Biochemist: The target is a BlaI/MecI/CopY family transcriptional regulator from Planosporangium, possibly just one domain of it: MLDQASPTKADLERDVISMLASGDQPMTLEQVRERLGRTVMATTVMAVLNRLLEQGLARCEWVGRSCLYTAAPDRAELAAGRIRAVLDAGGDRRAVLTRFVAMLPPDAERVLIDLLRQGHPELADGR

The starting nanobody is: EVQLVESGGGVVQPGGSLRLSCVASRIISGIKLMAWYRQTPGNQRDWLATILSSGSTGYADSVKGRFTVSRDNAKNTVYLQMNSLRPEDTALYYCRDEKTGYWGQGTLVTVSS

Predicted complex (target, then binder):
């Protein structure tokens, strides 16, 4: 009942983009609203989604009269850029990368290994 | 190292109740945007419930009114209270940190007479 702060539009935007980015499938406005809860007005959800579209953080593909929302591909590029900036900030890059790799869950670790091998065929040891 | 550990699964009669817990064992800027999913063999994981950063909650129609998600920030724990359980609720239940995309290992719930 008692909240320290009511959700701001910015809070909802962060939650919505996280949901779109982590989801495997596109969502309609109604599906987004369902996950946010019925107390969030449909007009609020629409405003949040429109702002994400304007910022280039989400995409909308029309299927009939419904828009299917996804996280924009540029979100991954933006996140990758932030990772690079952290590595370039003058800290101990080797130590940071060592700890980052140790934190990876198994599925992410496998993806990373596969990606590195794609960029460096000599590392693949397929022969 | 981020770990989400679900617990509280078990075998229960139809109409019974269970409470699942999901504990975060590392600091993830607090447990802010968390969700519960379930999976039956051969199927995709189905979304059940979300608790937002604000504390507001959303539910899939299949569980609305029967399941309740809650959060205890002091314990870094998210709960799923499951009431009026049915045989079709039998599944492996997962929590997920929606900000990071990390999954727990799952806890099995079996509802059978």
């Amino acid at each position: 009942m008692l909240d320290q702060a009511s959700p701001t539009k910015a809070d909802l935007e962060r939650d919505v983009i996280s949901m779109l980015a982590s989801g495997d499938q596109p969502m309609t406005l109604e599906q987004v609203r369902e996950r946010l809860g019925r107390t969030v007005m449909a007009t609020t959800v629409m405003a949040v989604l429109n702002r994400l579209l304007e910022q280039g953080l989400a995409r909308c593909e029309w299927v009939g009269r419904s828009c299917l929302y996804t996280a924009a591909p540029d979100r991954a590029e933006l996140a990758a850029g932030r990772i690079r900036a952290v590595l370039d900030a003058g800290g101990d890059r080797r130590a940071v990368l060592t700890r980052f790799v140790a934190m990876l869950p198994p599925d992410a670790e496998r993806v990373l290994i596969d990606l590195l091998r794609q960029g460096h065929p000599e590392l693949a040891d397929g022969r | 190292e981020v770990q989400l550990v679900e617990s509280g699964g078990g075998v229960v009669q139809p109409g019974g109740s269970l409470r699942l817990s999901c504990v975060a064992s590392r600091i993830i800027s607090g447990i802010k945007l968390m969700a519960w999913y379930r999976q039956t063999p051969g199927n995709q994981r189905d979304w059940l419930a979300t608790i937002l950063s604000s504390g507001s909650t959303g539910y899939a129609d299949s569980v609305k009114g029967r399941f309740t998600v809650s959060r205890d920030n002091a314990k870094n724990t998210v709960y799923l209270q499951m009431n009026s359980l049915r045989p079709e609720d039998t599944a492996l239940y997962y929590c997920r940190d929606e900000k990071t995309g990390y999954w727990g290992q799952g806890t099995l719930v079996t509802v059978s007479s």

Structural biologist: All structures here are predicted, and every change in binding is a model's assessment of them rather than a measurement.

Biochemist: Numbering sequentially along each chain, the first step swaps Arg26Pro in the binder's CDR1, Thr57Ser in CDR2 and Tyr102Phe in CDR3. What happens?

Structural biologist: Predicted affinity falls. The swaps stiffen the backbone and remove a charge, a methyl and a hydroxyl, but the model cannot place either design on the target reliably, so no contact explains the result. The starting design remains our reference, the best so far, on which each step builds.

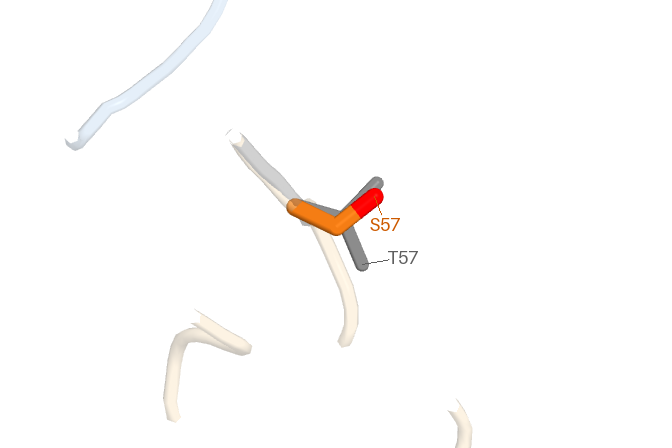
Thr57Ser, with no target residue near enough to draw; close-ups show old side chains in gray, new ones in orange and target residues in blue. Dashes in these pictures mark polar contacts in a single prediction; the description keeps to bonds found in a majority of the models.

Biochemist: What about Leu33Phe in CDR1, with Leu52Gln and Ser56Gly in CDR2?

Structural biologist: The predicted effect is negative. One leucine becomes aromatic, the other polar, and position 56 loses its side chain. The binding position is still uncertain, so I can't say which matters.

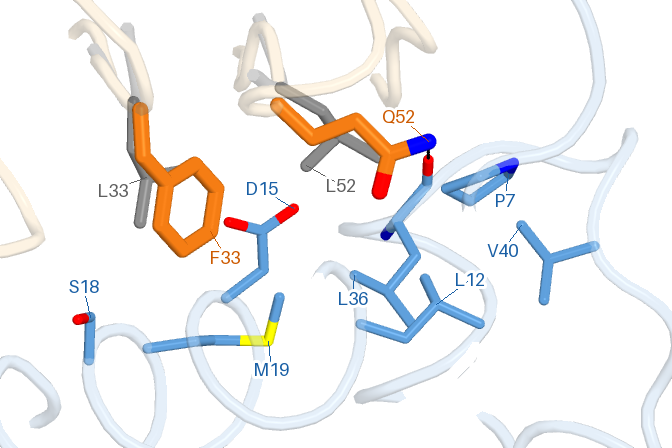
Leu33Phe and Leu52Gln, with target residues including Asp15, Met19 and Leu36.

Biochemist: And Leu33Ile together with Ser54Gly in CDR2?

Structural biologist: That design is less likely to bind, by the model. Isoleucine branches closer to the backbone than leucine, and glycine allows more flexibility, but there are no dependable contacts to compare.

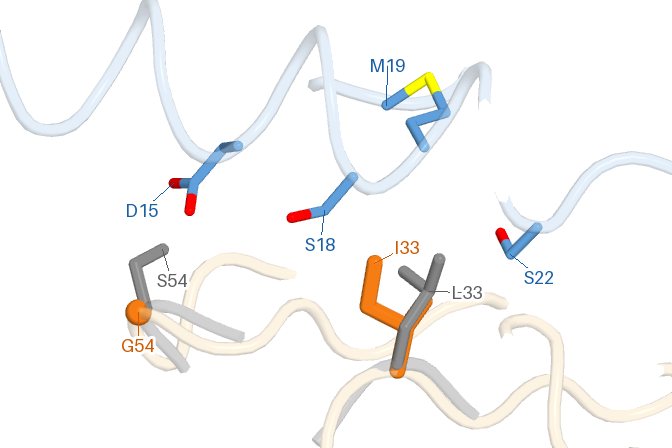
Leu33Ile and Ser54Gly, with the target's Asp15, Ser18, Met19 and Ser22.

Biochemist: How does Thr57His do alone?

Structural biologist: It gives a predicted loss. As a lone swap, it shows that the model prefers threonine to the larger imidazole ring at this CDR2 position, though without a settled pose the reason is unclear.

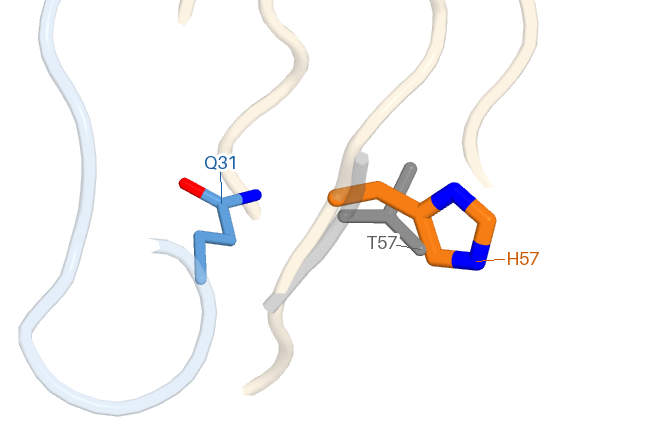
Thr57His, with the target's Gln31.

Biochemist: Next come Leu33Met in CDR1 and Ser53Phe in CDR2.

Structural biologist: Predicted affinity decreases. A flexible hydrophobic chain and a bulky ring leave the placement unresolved. Every replacement of Leu33 so far has come with other swaps, so its own role is untested.

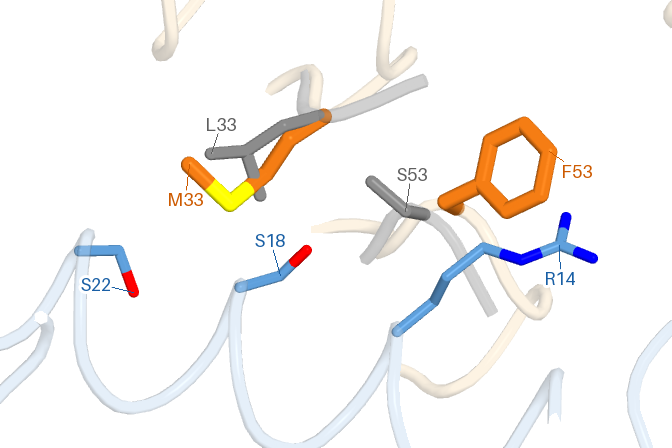
Leu33Met and Ser53Phe, with the target's Arg14, Ser18 and Ser22.

Biochemist: What do Thr50Ile in CDR2 and Lys99Ala in CDR3 do?

Structural biologist: Their predicted effect is negative. Both trade a polar side chain for a nonpolar one, and the model still finds no convincing way to dock the nanobody.

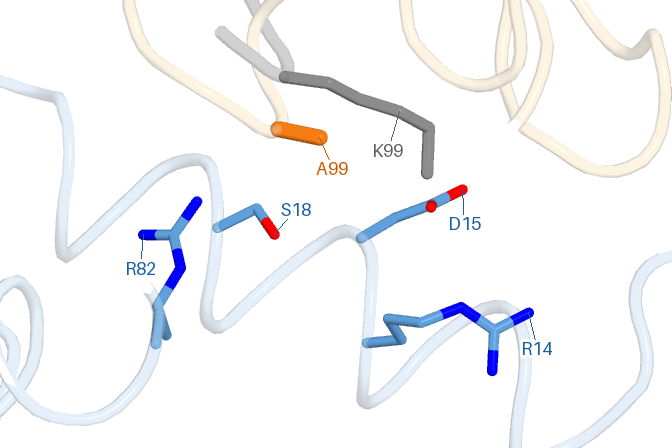
Lys99Ala, with the target's Arg14, Asp15, Ser18 and Arg82.

Biochemist: Then Thr57Leu and Tyr59Arg in CDR2, plus Tyr102Leu in CDR3?

Structural biologist: Predicted affinity falls. The binder gives up two aromatic rings and gains a positive charge, but I have no trustworthy interface to relate that to.

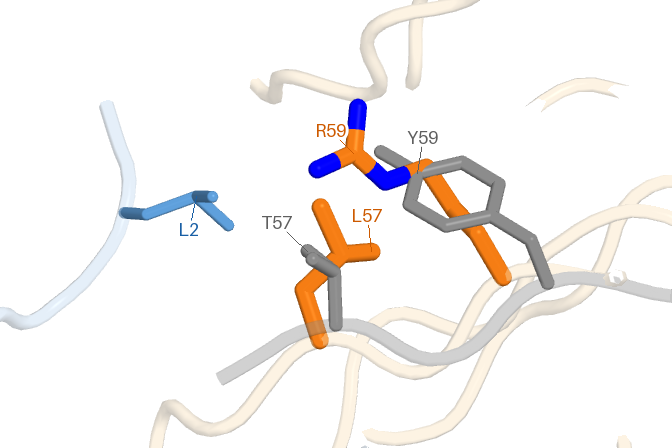
Thr57Leu and Tyr59Arg, with the target's Leu2.

Biochemist: Suppose the swaps are all in CDR2: Ser53Ile, Ser56Asn and Thr57Ser.

Structural biologist: The result is a predicted loss, with the pose again too uncertain to explain it. None of the swaps so far is kept, and the reference is still the starting design.

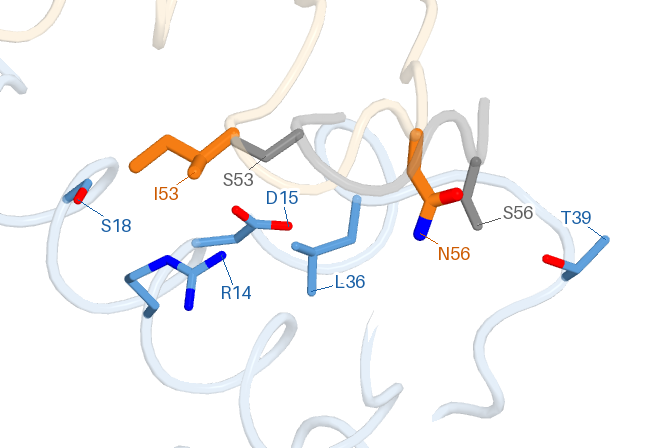
Ser53Ile and Ser56Asn, with target residues including Asp15, Leu36 and Thr39.

Biochemist: What about Arg96Lys, at the base of CDR3?

Structural biologist: Predicted affinity rises, and this becomes the reference. Arg96 had no reliable placement, whereas Lys96 hydrogen-bonds to the backbone of the target's Ser22, in a helix, and the complex now has a pose we can interpret. The charge is unchanged, so I infer that shape matters: lysine's compact amino group may fit against this site where arginine's broad, flat guanidinium does not.

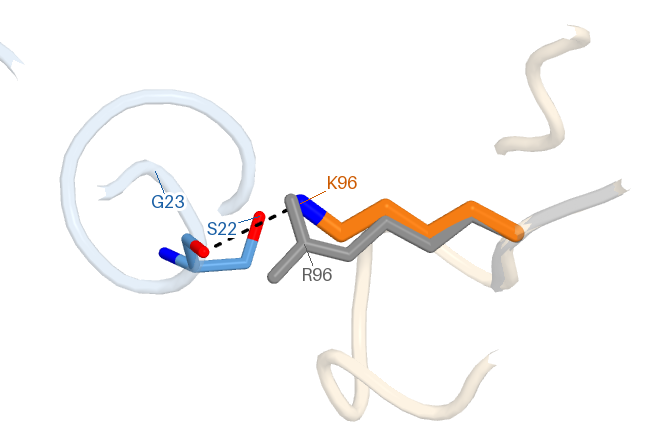
Arg96Lys, with the target's Ser22 and Gly23.

Biochemist: With Lys96 in place, we have Lys32Arg in CDR1, Ser56Leu in CDR2 and Lys99Asp in CDR3.

Structural biologist: That brings a predicted gain, and all three carry forward. Lys32 had no consistent contact. Arg32 forms a salt bridge with the target's Asp15, hydrogen-bonds to Ser18 and lies against Arg14, despite their shared positive charge. Ser56 only grazed the target's Pro7 and Leu36, while Leu56 rests on Gln4 and Pro7, whose ring suits a hydrophobic partner. Lys99 merely brushed Ser18, and Asp99 hydrogen-bonds to it.

The pose also shifts. The binder's Ser53 loses its hydrogen bonds to Asp15, and its Ser54 comes off Pro7. In effect, Arg32 and Leu56 take over those partners, though the credit belongs to the swaps as a group.

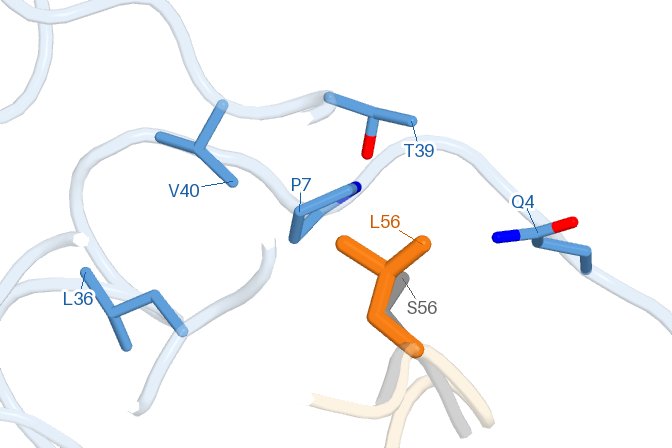
Ser56Leu, with target residues including Gln4, Pro7 and Leu36.

Biochemist: How about Ile31Leu and Arg32Asn in CDR1, with Ser53Ala in CDR2?

Structural biologist: Predicted affinity decreases sharply, so the reference stands. Positions 31 and 53 have no lasting target contact before or after. Asn32, shorter and neutral, only skims the target's Arg14, and the salt bridge to Asp15 and hydrogen bond to Ser18 are gone. Losing Arg32 is the likeliest cause, although the other swaps could affect loop shape.

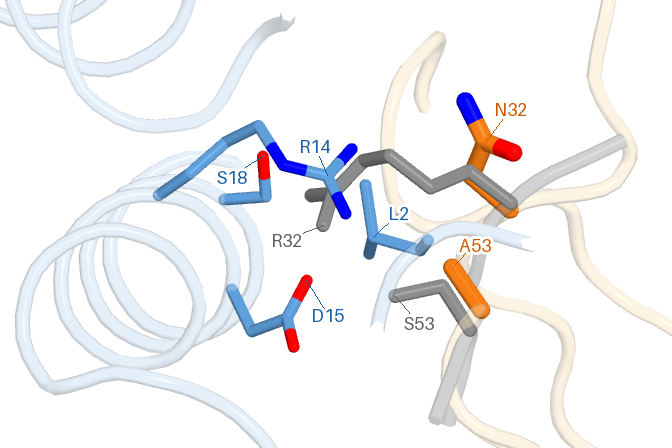
Arg32Asn and Ser53Ala, with the target's Leu2, Arg14, Asp15 and Ser18.

Biochemist: And Tyr59Ile in CDR2 with Gly101Ala in CDR3?

Structural biologist: This design is more likely to bind, by the model, and becomes the reference. Gly101 hardly reached the target's Ser22, but Ala101 sits against it, its methyl plausibly filling a small gap. Position 59 makes only glancing contact with the target's Glu34, as either tyrosine or isoleucine. Nearby, the binder's framework Asp61 gains a backbone hydrogen bond to Glu34. Either swap, or both, could account for the improvement.

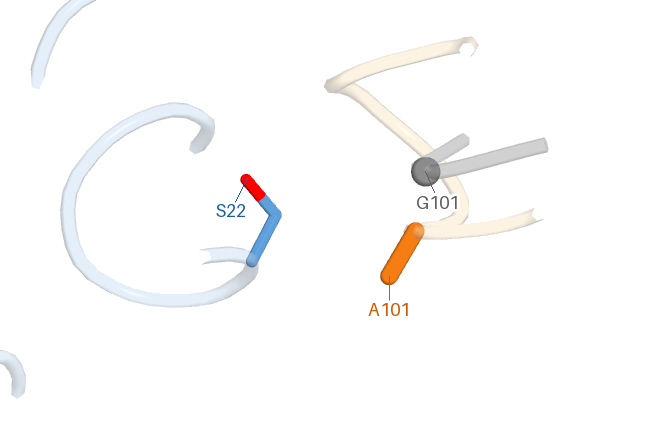
Gly101Ala, with the target's Ser22.

Biochemist: What happens with Asp99Lys and Ala101Gly, both returns to the starting CDR3 residues?

Structural biologist: There is a large predicted loss, and neither is kept. In the reference, Asp99 hydrogen-bonds to the target's Ser18 and makes a backbone hydrogen bond with Arg82. Lys99 scarcely touches Ser18, and Gly101 gives up the packing on Ser22.

The change reaches CDR1 too, where Arg32 loses its salt bridge to Asp15 and its contact with Arg14. The binder's Ser53 and Ser54 regain their earlier contacts with Asp15 and Pro7, evidently without compensating. I infer that these CDR3 residues help hold the arrangement Arg32 needs, and that an acid suits the neighborhood of Arg82 better than a lysine does.

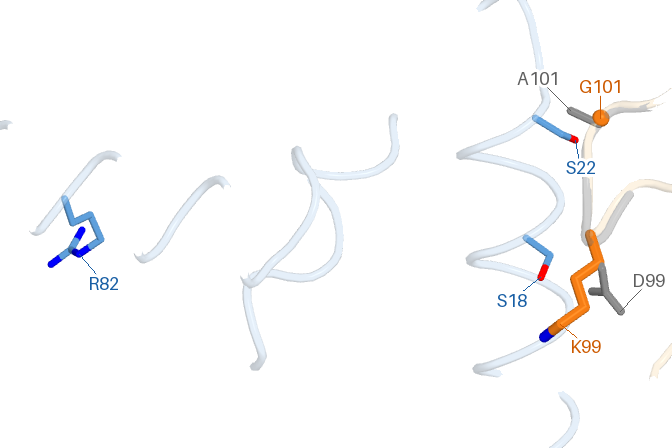
Asp99Lys and Ala101Gly, with the target's Ser18, Ser22 and Arg82.

Biochemist: What about Glu98Lys by itself, also in CDR3?

Structural biologist: Predicted affinity falls steeply, and we keep Glu98. Its carboxylate hydrogen-bonds to the target's Ser22; with lysine, the model can no longer position the binder confidently. This swap stands alone, so the effect belongs to position 98. Lysine's amino group cannot accept a hydrogen bond, and its positive charge is probably unwelcome on a face bearing several arginines.

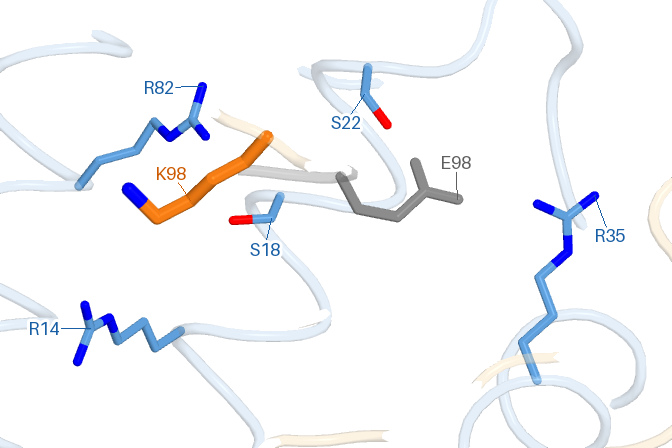
Glu98Lys, with target residues including Ser18, Ser22, Arg35 and Arg82.

Biochemist: Then Arg32Trp in CDR1 and Thr50Asn in CDR2?

Structural biologist: The predicted effect is strongly negative, leaving the reference unchanged. Arg32 engaged the target's Arg14, Asp15 and Ser18, while Thr50 lightly touched Met19 and Arg35. The variant has no dependable pose. Tryptophan offers bulk but, like asparagine earlier, no charge to pair with Asp15. That fits a need for arginine at 32, though Thr50Asn may contribute.

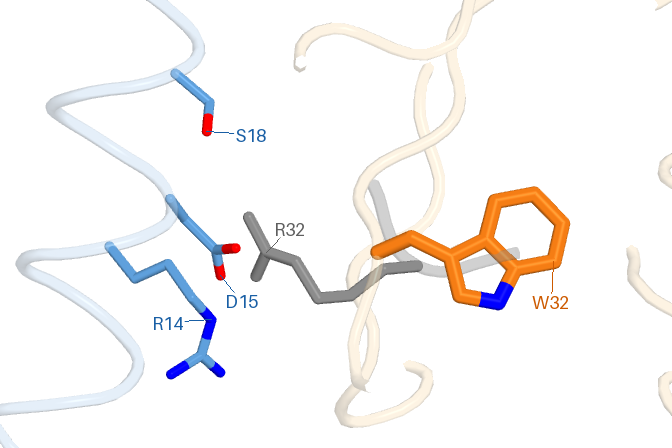
Arg32Trp, with the target's Arg14, Asp15 and Ser18.

Biochemist: And Lys96Arg, Asp99Lys and Ala101Gly together in CDR3?

Structural biologist: That design is far less likely to bind, by the model, and is set aside. The reference has Lys96 hydrogen-bonding to the target's Ser22 and its backbone, Asp99 engaging Ser18 and Arg82, and Ala101 against Ser22. With all three reverted, the placement becomes unreliable. Reverting only 99 and 101 still left a defined pose, which supports the idea that Lys96 helps seat the loop.

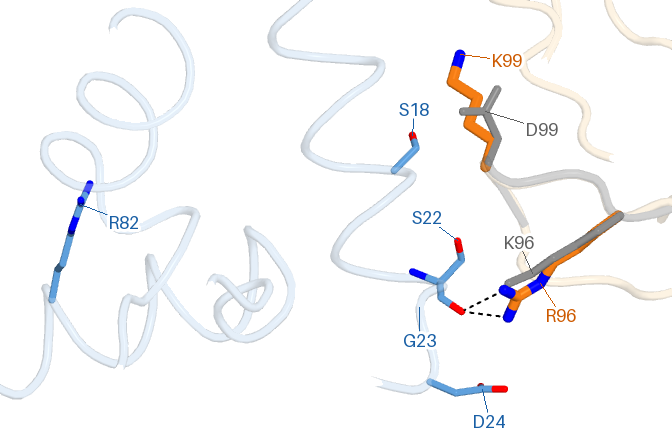
Lys96Arg and Asp99Lys, with target residues including Ser18, Ser22 and Arg82.

Biochemist: Which design comes out best overall?

Structural biologist: The one carrying Lys32Arg, Ser56Leu, Tyr59Ile, Arg96Lys, Lys99Asp and Gly101Ala. Its predicted affinity is far above the starting design's, although the model is only moderately confident of the interface. Its sequence is: EVQLVESGGGVVQPGGSLRLSCVASRIISGIRLMAWYRQTPGNQRDWLATILSSGLTGIADSVKGRFTVSRDNAKNTVYLQMNSLRPEDTALYYCKDEDTAYWGQGTLVTVSS

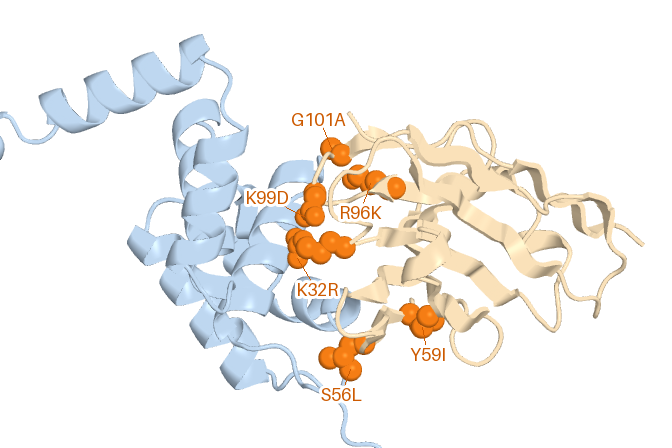
The whole final complex, with the target in pale blue, the binder in pale orange and side chains that differ from the start as orange spheres.

Biochemist: So what does this target want from a binder?

Structural biologist: The predictions favor polar partners along the target helix bearing Asp15, Ser18 and Ser22. On the binder, that means arginine at 32 for Asp15 and Ser18, lysine at 96 and glutamate at 98 for Ser22, and aspartate at 99 for Ser18, with a small alanine at 101 against Ser22. Positions 96 and 98 have the clearest support, because each was swapped alone.

Hydrophobic side chains complete the modelled fit: the binder's Leu33 on Asp15 and Met19, Leu52 on Leu36, and Leu56 on Pro7. The framework takes part too, though it was never varied. Its Tyr37 hydrogen-bonds to the target's Arg35, Trp47 lies against Glu34 and Arg35, and Asp61 forms a salt bridge with Arg38.

The predictions argue against arginine at 96 and lysine at 98. From combined swaps, they also disfavor asparagine or tryptophan at 32, and lysine at 99 paired with glycine at 101.